# Editing a nanobody against an ABM domain-containing protein

The target was an ABM domain-containing protein from the PVC group, possibly a single domain of it: MIEIKTIAEFRVKGDQTEAFRSMLAGALVETRSFEGYKGVDIFEDQEKSVFYELSNWGSHSDYDRYLAWRTEQGIGDLLGPMLGGGFPEGFGVRKFEKADI

The starting binder was a nanobody: QVQLVESGGGLVQPGGSLRLSCAASGFDLFSALVGWFRQDPGKEREFVAALNWLLGYIAYADSVKGRFTISRDNAKNTLYLQMNNPKPEDTAVYYCARSSYLGAKLKEEDVDYWGQGTQVTVSS

This is the structural model for those sequences.
Amino acid sequence: MIEIKTIAEFRVKGDQTEAFRSMLAGALVETRSFEGYKGVDIFEDQEKSVFYELSNWGSHSDYDRYLAWRTEQGIGDLLGPMLGGGFPEGFGVRKFEKADI
Amino acid sequence: QVQLVESGGGLVQPGGSLRLSCAASGFDLFSALVGWFRQDPGKEREFVAALNWLLGYIAYADSVKGRFTISRDNAKNTLYLQMNNPKPEDTAVYYCARSSYLGAKLKEEDVDYWGQGTQVTVSS
């Protein structure tokens, strides 16, 4: 199993940033309890209204299972009103394996 | 190691059908944004179709909507492109692709692995 880091990008509508922050804080409670979770840091580009969620997971499958669970719980309906372009257009994620340096 | 191997190309008559396959190894199609591009000699590659199974979305280029269908067989870890009612302008080398970015669109700049391509020729 190879530990990974994910960088999720949320392009939030300018007038929805406070609602998005509140939603994300609540959602992270569940994220922190999910199997394979290793950590999370949130960064914001306030000028562009973009949030970056940098999270660590025990494996690719751990993260994929988590994202599948979020999708089943209706993350698209929850995020759609808040994202520029809606969901999934305003969302994306990259996964990275730790380099051996 | 990640590999994508296309097959099923060939000559097809207008109004017929052809199914392309892309056998994936080294990763699970379930967890990937994958799809098809095509290219005529001397032209830029053109997006054809994409499947994001994890997020539940399928996308098609306007030029193929209603005629082509993208699908997968999870047990075989294989991606398909069903080409119905092909036209001469569909003649191209078809490439299977995987994105390094899980989002709504399969952009050529995000592709981290390509197949070697399979030729489709639609007779005039």

The site combined helical target residues (D64, L67, A68, T71, E72), strand residues (E9, R11, F91 to R94) and a loop (F87 to E89). Initially, the binder's CDR1 met target D64, CDR2 lay against L67, A68 and F91, and CDR3 reached the strands and loop. Residues are numbered sequentially along each chain, not by an antibody scheme.

Nothing was tested experimentally: all structures and outcomes were computed. Each trial was built on and compared with the best design so far, called the template.

## Trial 1: A104Y

A104Y, in CDR3, was predicted to weaken binding. The alanine had rested against target P88 and E89, whereas the tyrosine variant could not be placed reliably. A large ring may not fit so close to this loop. The template was unchanged.

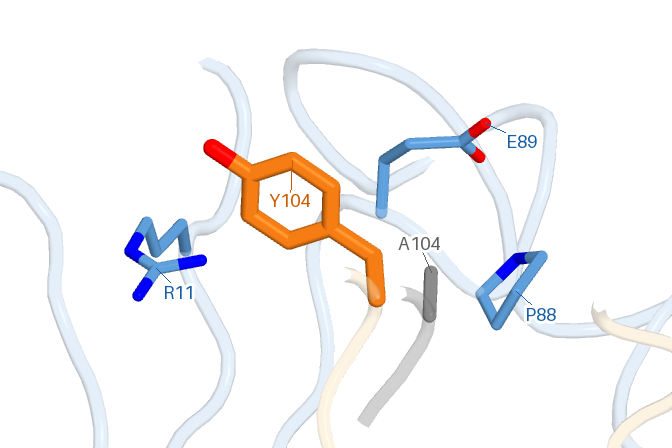
A104Y near target R11, P88 and E89, with the old side chain gray, the new one orange and target residues blue. These views use one predicted model apiece and draw its polar contacts as dashes; only those that persist from model to model count as bonds in the text.

## Trial 2: L55F and Y101R

Together, L55F in CDR2 and Y101R in CDR3 scored far below the template and were discarded. L55 had contacted the hydrophobic target residues L67 and F91, while Y101 had hydrogen-bonded to target E9 and lain along G92, V93 and R94. No dependable binding mode emerged. Crowding by phenylalanine or repulsion between arginine and target R94 could be responsible, but the effects could not be separated.

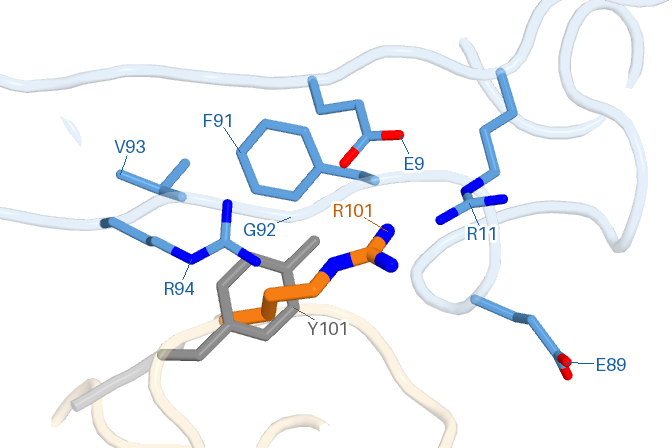
Y101R with target E9, R11, E89 and F91 to R94.

## Trial 3: L55I

L55I was predicted to be damaging and was not kept. Leucine had nestled against target L67 and F91, but with isoleucine the binder's placement became uncertain. The two are equal in size and differ in where they branch, suggesting that this patch is sensitive to shape as well as hydrophobicity.

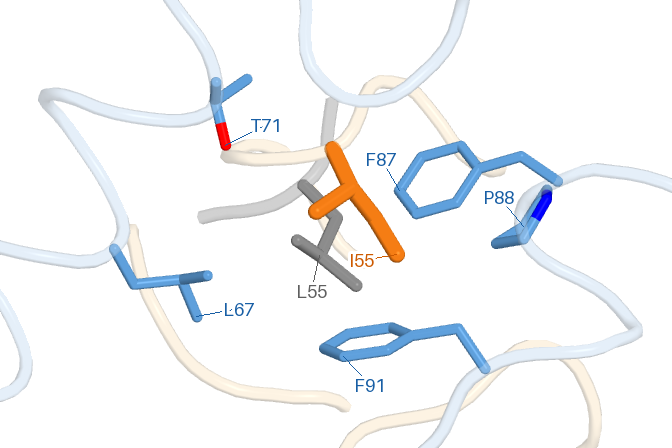
L55I among target L67, T71, F87, P88 and F91.

## Trial 4: K105I

With K105I, in CDR3, predicted binding was weaker, so lysine stayed. It had only grazed target E89, and the variant yielded no trustworthy complex. Losing a positive charge near that glutamate may have mattered, although so faint a contact explains little.

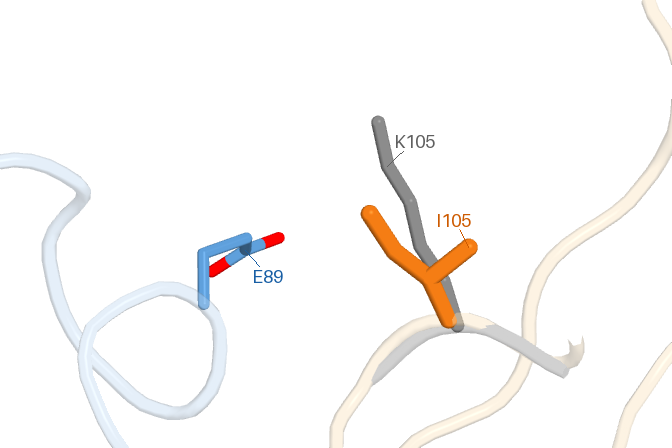
K105I beside target E89.

## Trial 5: Y101S

Y101S ranked far lower than the template and was dropped. Tyrosine had covered target G92 to R94 and hydrogen-bonded to E9; the serine variant had no well-defined position on the target. Serine retains a hydroxyl, but probably lacks the reach and broad face needed to cover this strand.

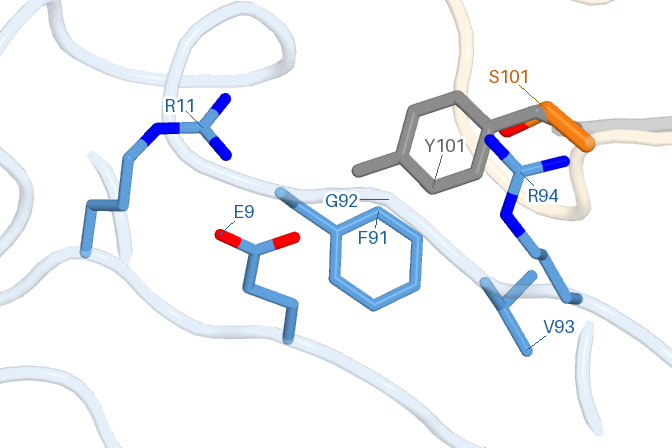
Y101S laid onto the earlier design's pose, with target E9, R11 and F91 to R94.

## Trial 6: L102V

L102V, in CDR3, was predicted to be tolerated, with no clear gain, and leucine was retained. Valine preserved both the main-chain hydrogen bond and the nonpolar contact with target V93, so a shorter hydrophobic side chain seemed sufficient. Elsewhere, binder F30 met target D64 and binder Y101 hydrogen-bonded to target R11, without evident benefit.

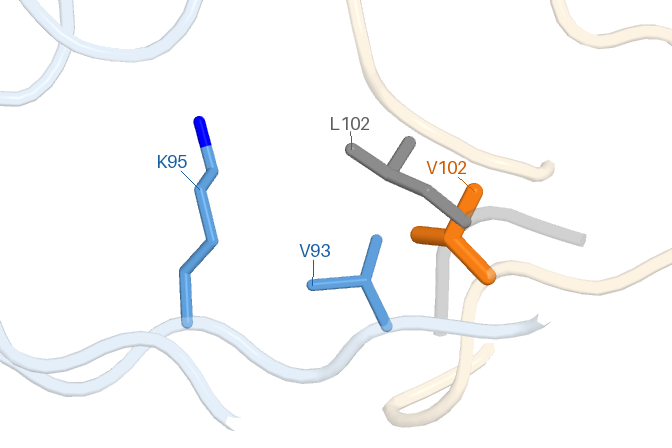
L102V next to target V93 and K95.

## Trial 7: Y57S

Y57S, in CDR2, was predicted to strengthen binding and entered the template. Tyrosine and serine each made only marginal contact with target P88, so the contacts did not account for the gain. The tyrosine may have been awkwardly accommodated at this edge of the interface.

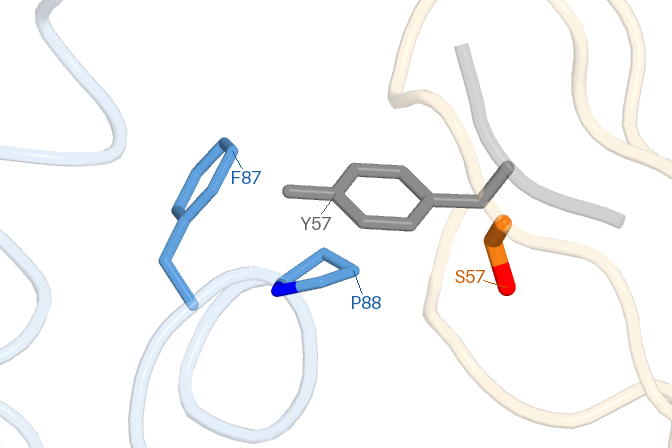
Y57S near target F87 and P88.

## Trial 8: N52A

N52A, also in CDR2, scored above the template and was carried forward. Neither residue touched the target consistently, and binder Y101 even lost its contact with target V93. The benefit was presumably indirect, perhaps through the conformation of the loop bearing binder L54 and L55.

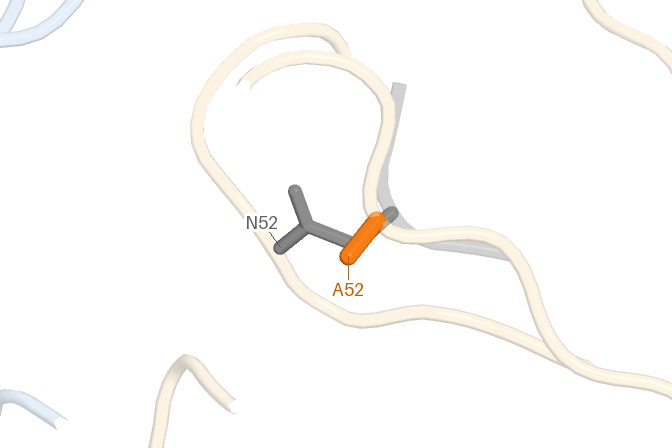
N52A, with no target residue close enough to be drawn.

## Trial 9: L102R

Predicted binding was much weaker with L102R, which was rejected. Leucine had lain against target V93 and shared a backbone hydrogen bond with it, but the arginine variant could not be docked convincingly. Since valine had been tolerated, the likely difficulty was a long, charged side chain in a nonpolar spot close to the target's positive R94 and K95.

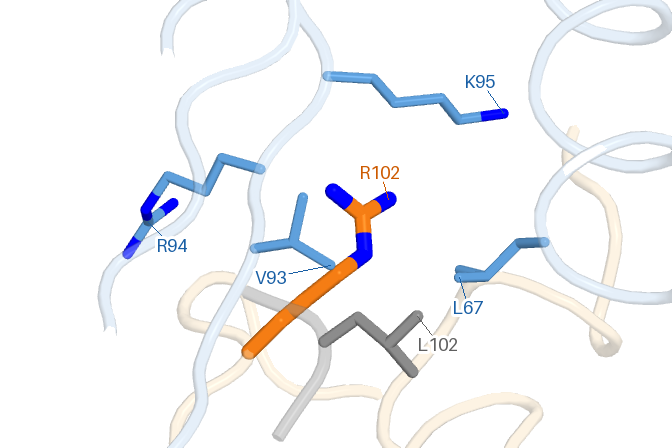
L102R among target L67, V93, R94 and K95.

## Trial 10: S31R

S31R, in CDR1, ranked lower and left the template unchanged. Serine had touched target D64 and hydrogen-bonded to it. Arginine kept the contact but lost the bond, and formed no salt bridge despite its complementary charge. Its length, or the neighbouring target R65, may have prevented a useful pairing.

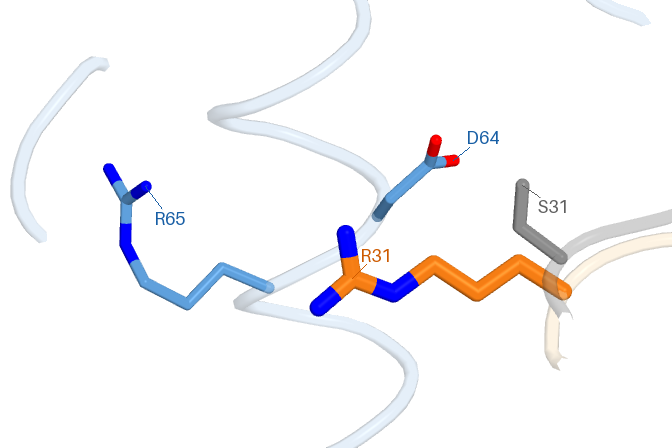
S31R facing target D64 and R65.

## Trial 11: G56R and S100T

The pair G56R, in CDR2, and S100T, in CDR3, was predicted to be advantageous, and both joined the template. Glycine had made no persistent contact, whereas arginine reached target T71 on the helix. Threonine, which also carries a hydroxyl, maintained serine's hydrogen bond to target R94. Meanwhile, binder L54 gained contact with target D64, and binder S31 lost its hydrogen bond to that residue. The added helix contact was a plausible source of the gain, but neither edit was tried alone.

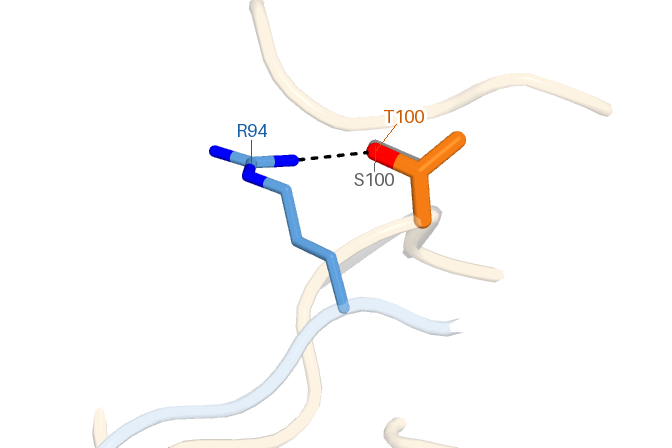
S100T beside target R94.

## Trial 12: A32Y

A32Y, in CDR1, left predicted binding essentially unchanged and was not adopted. Neither side chain engaged the target steadily, which probably explains why the extra bulk mattered little. Binder S31 recovered its hydrogen bond to target D64, apparently to no advantage.

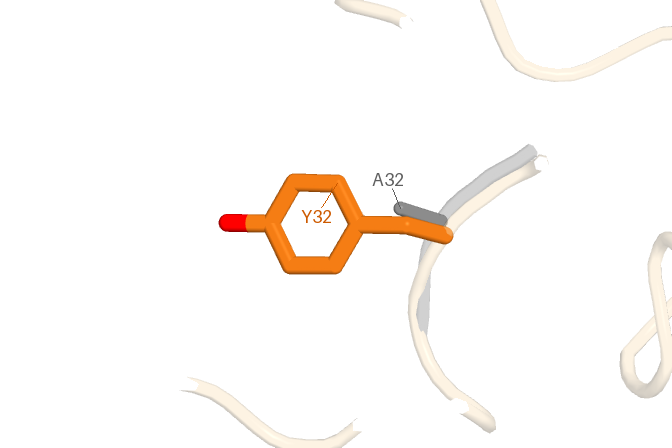
A32Y, with no target residue near enough to be shown.

## Trial 13: Y101K

Y101K was predicted to be severely damaging, and tyrosine remained. In this template the ring lay against target G92 and R94; with lysine, no reliable arrangement of the complex was found. A flexible, positive side chain seems a poor substitute for a flat ring, particularly near target R11 and R94.

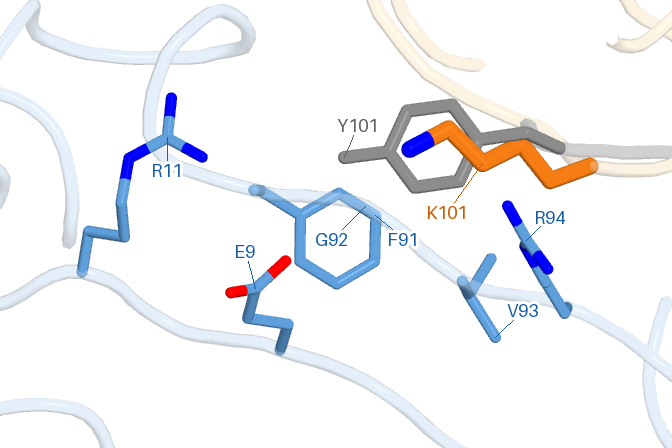
Y101K with target E9, R11 and F91 to R94.

## Trial 14: L55E and T100W

L55E combined with T100W scored far below the template, and neither was kept. L55 had been in contact with target L67, P88 and F91, and T100 had hydrogen-bonded to target R94. The variant's binding mode was unresolved. Glutamate brought charge to a hydrophobic patch, while tryptophan replaced a small hydroxyl-bearing side chain with a bulky one; either or both could have caused the decline.

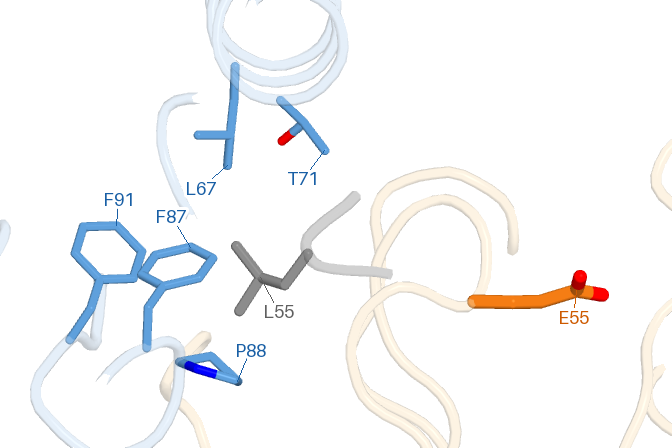
L55E laid onto the earlier design's pose, among target L67, T71, F87, P88 and F91.

## Trial 15: S57H

With S57H, predicted binding was stronger, and the variant became the template. Serine had merely brushed target P88, whereas histidine settled against it. Aromatic rings often pair well with proline, yet the original tyrosine had made little contact here. Histidine's smaller ring may have fitted better, although the surrounding binder had also changed in the meantime.

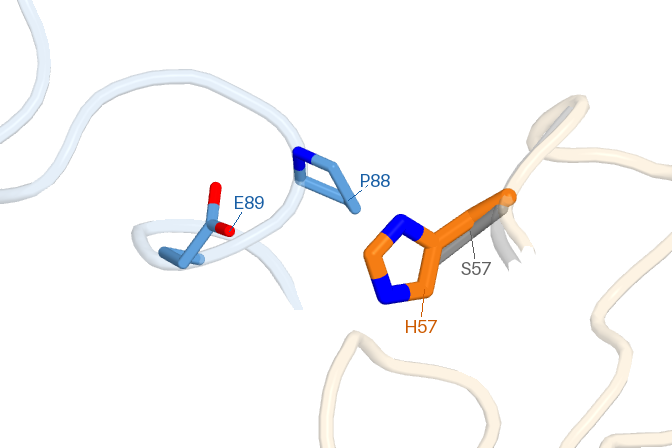
S57H against target P88, with E89 nearby.

## Trial 16: Y101V and G103E

Y101V and G103E, both in CDR3, were together predicted to weaken binding and were set aside. Valine kept tyrosine's contact with target R94 but not with G92. Glutamate, like glycine, only skimmed target F91 and G92, and its slight approach to R11 produced no salt bridge. Further away, binder L55 lost contact with target L67, and a salt bridge that the template made between binder R56 and target E72 disappeared. The binder may have shifted, though neither edit could be singled out.

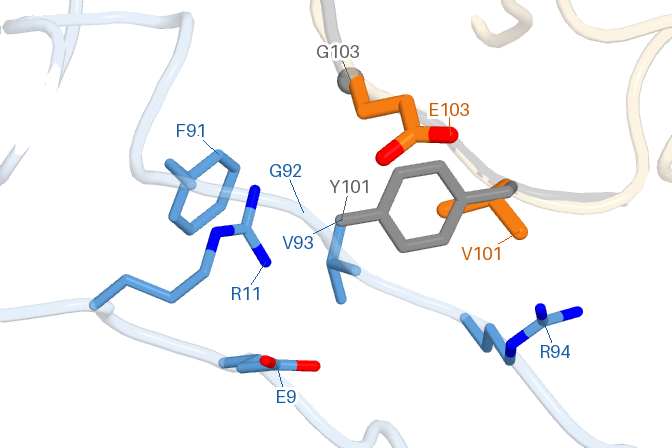
Y101V and G103E with target E9, R11 and F91 to R94.

## Trial 17: L102M

L102M ranked about level with the template, which kept its leucine. Methionine preserved the main-chain hydrogen bond to target V93 but lost the close packing against it. Taken with the valine and arginine variants, this suggested that the backbone pairing mattered more than the exact shape of a nonpolar side chain.

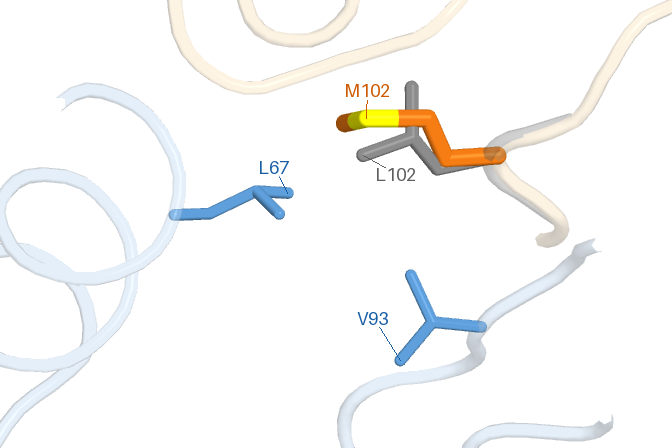
L102M near target L67 and V93.

## Trial 18: Y101N

Y101N was predicted to weaken binding greatly and was not retained. Asparagine still touched target R94 and hydrogen-bonded to the backbone of V93, but lost tyrosine's contact with G92. Binder S31 regained its hydrogen bond to target D64, binder A104 formed a main-chain bond with target F91, and binder K105 met target E89. However, A104 left target P88 and E89, and the salt bridge from binder R56 to target E72 was lost. The new hydrogen bonds apparently could not compensate for the missing ring and the rearranged interface.

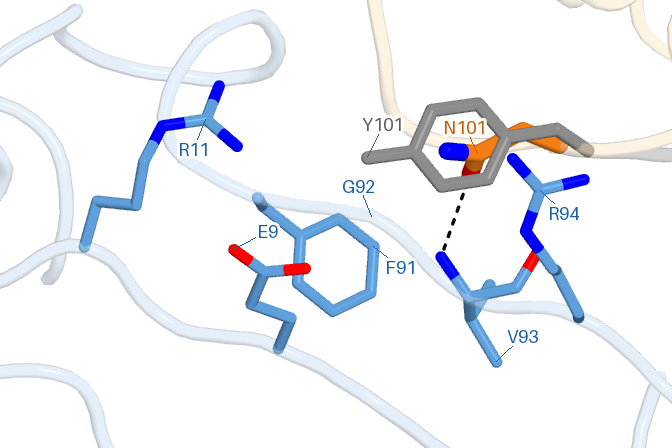
Y101N with target E9, R11 and F91 to R94.

## The final design

The best design came from trial 15 and carried N52A, G56R, Y57H (by way of serine) and S100T. It ranked far higher than the starting nanobody, and its interface was predicted with confidence.

Its sequence was: QVQLVESGGGLVQPGGSLRLSCAASGFDLFSALVGWFRQDPGKEREFVAALAWLLRHIAYADSVKGRFTISRDNAKNTLYLQMNNPKPEDTAVYYCARSTYLGAKLKEEDVDYWGQGTQVTVSS

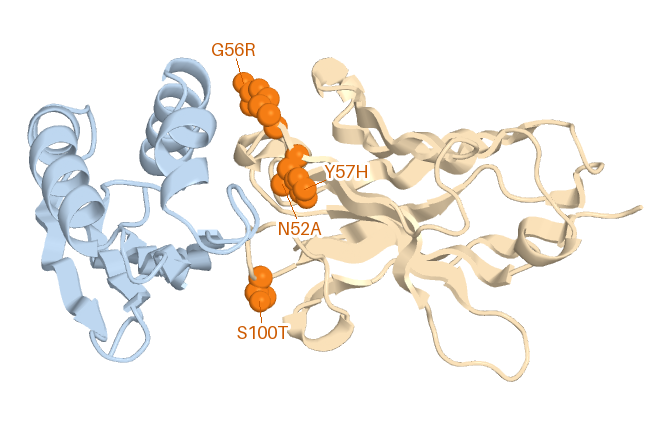
The final complex, with the target pale blue, the binder pale orange and the side chains that differ from the start as orange spheres.

## What the target wants from a binder

Along the target's strand, the predictions favored tyrosine at binder position 101, lying over G92 and R94. Serine, lysine and asparagine were each far poorer, and paired edits introducing arginine or valine also lost ground. Position 102 needed to pair its backbone with target V93, and accepted leucine, valine or methionine but not arginine. Target R94 was also held by a hydrogen bond from serine or threonine at binder position 100 and by a salt bridge from binder D110, which was never varied.

On the helix and loop, the predictions favored leucine at binder position 55, against target L67, P88 and F91, where even isoleucine was poorer. The unedited binder L54 covered target D64, L67 and A68, and its backbone hydrogen-bonded to T71. Binder R56 reached target T71 and paired with E72, although it was introduced only alongside T100. Histidine at binder position 57 and alanine at 104 suited target P88, and alanine was preferred to asparagine at binder position 52, outside the contact surface.

The predictions argued against tyrosine at binder position 104, isoleucine at 105, arginine at 31 and, most strongly, giving up the ring at 101 or placing a positive charge at 102. Overall, they favored preserving the CDR3 strand contacts and the hydrophobic CDR2 patch while refining the residues around that patch.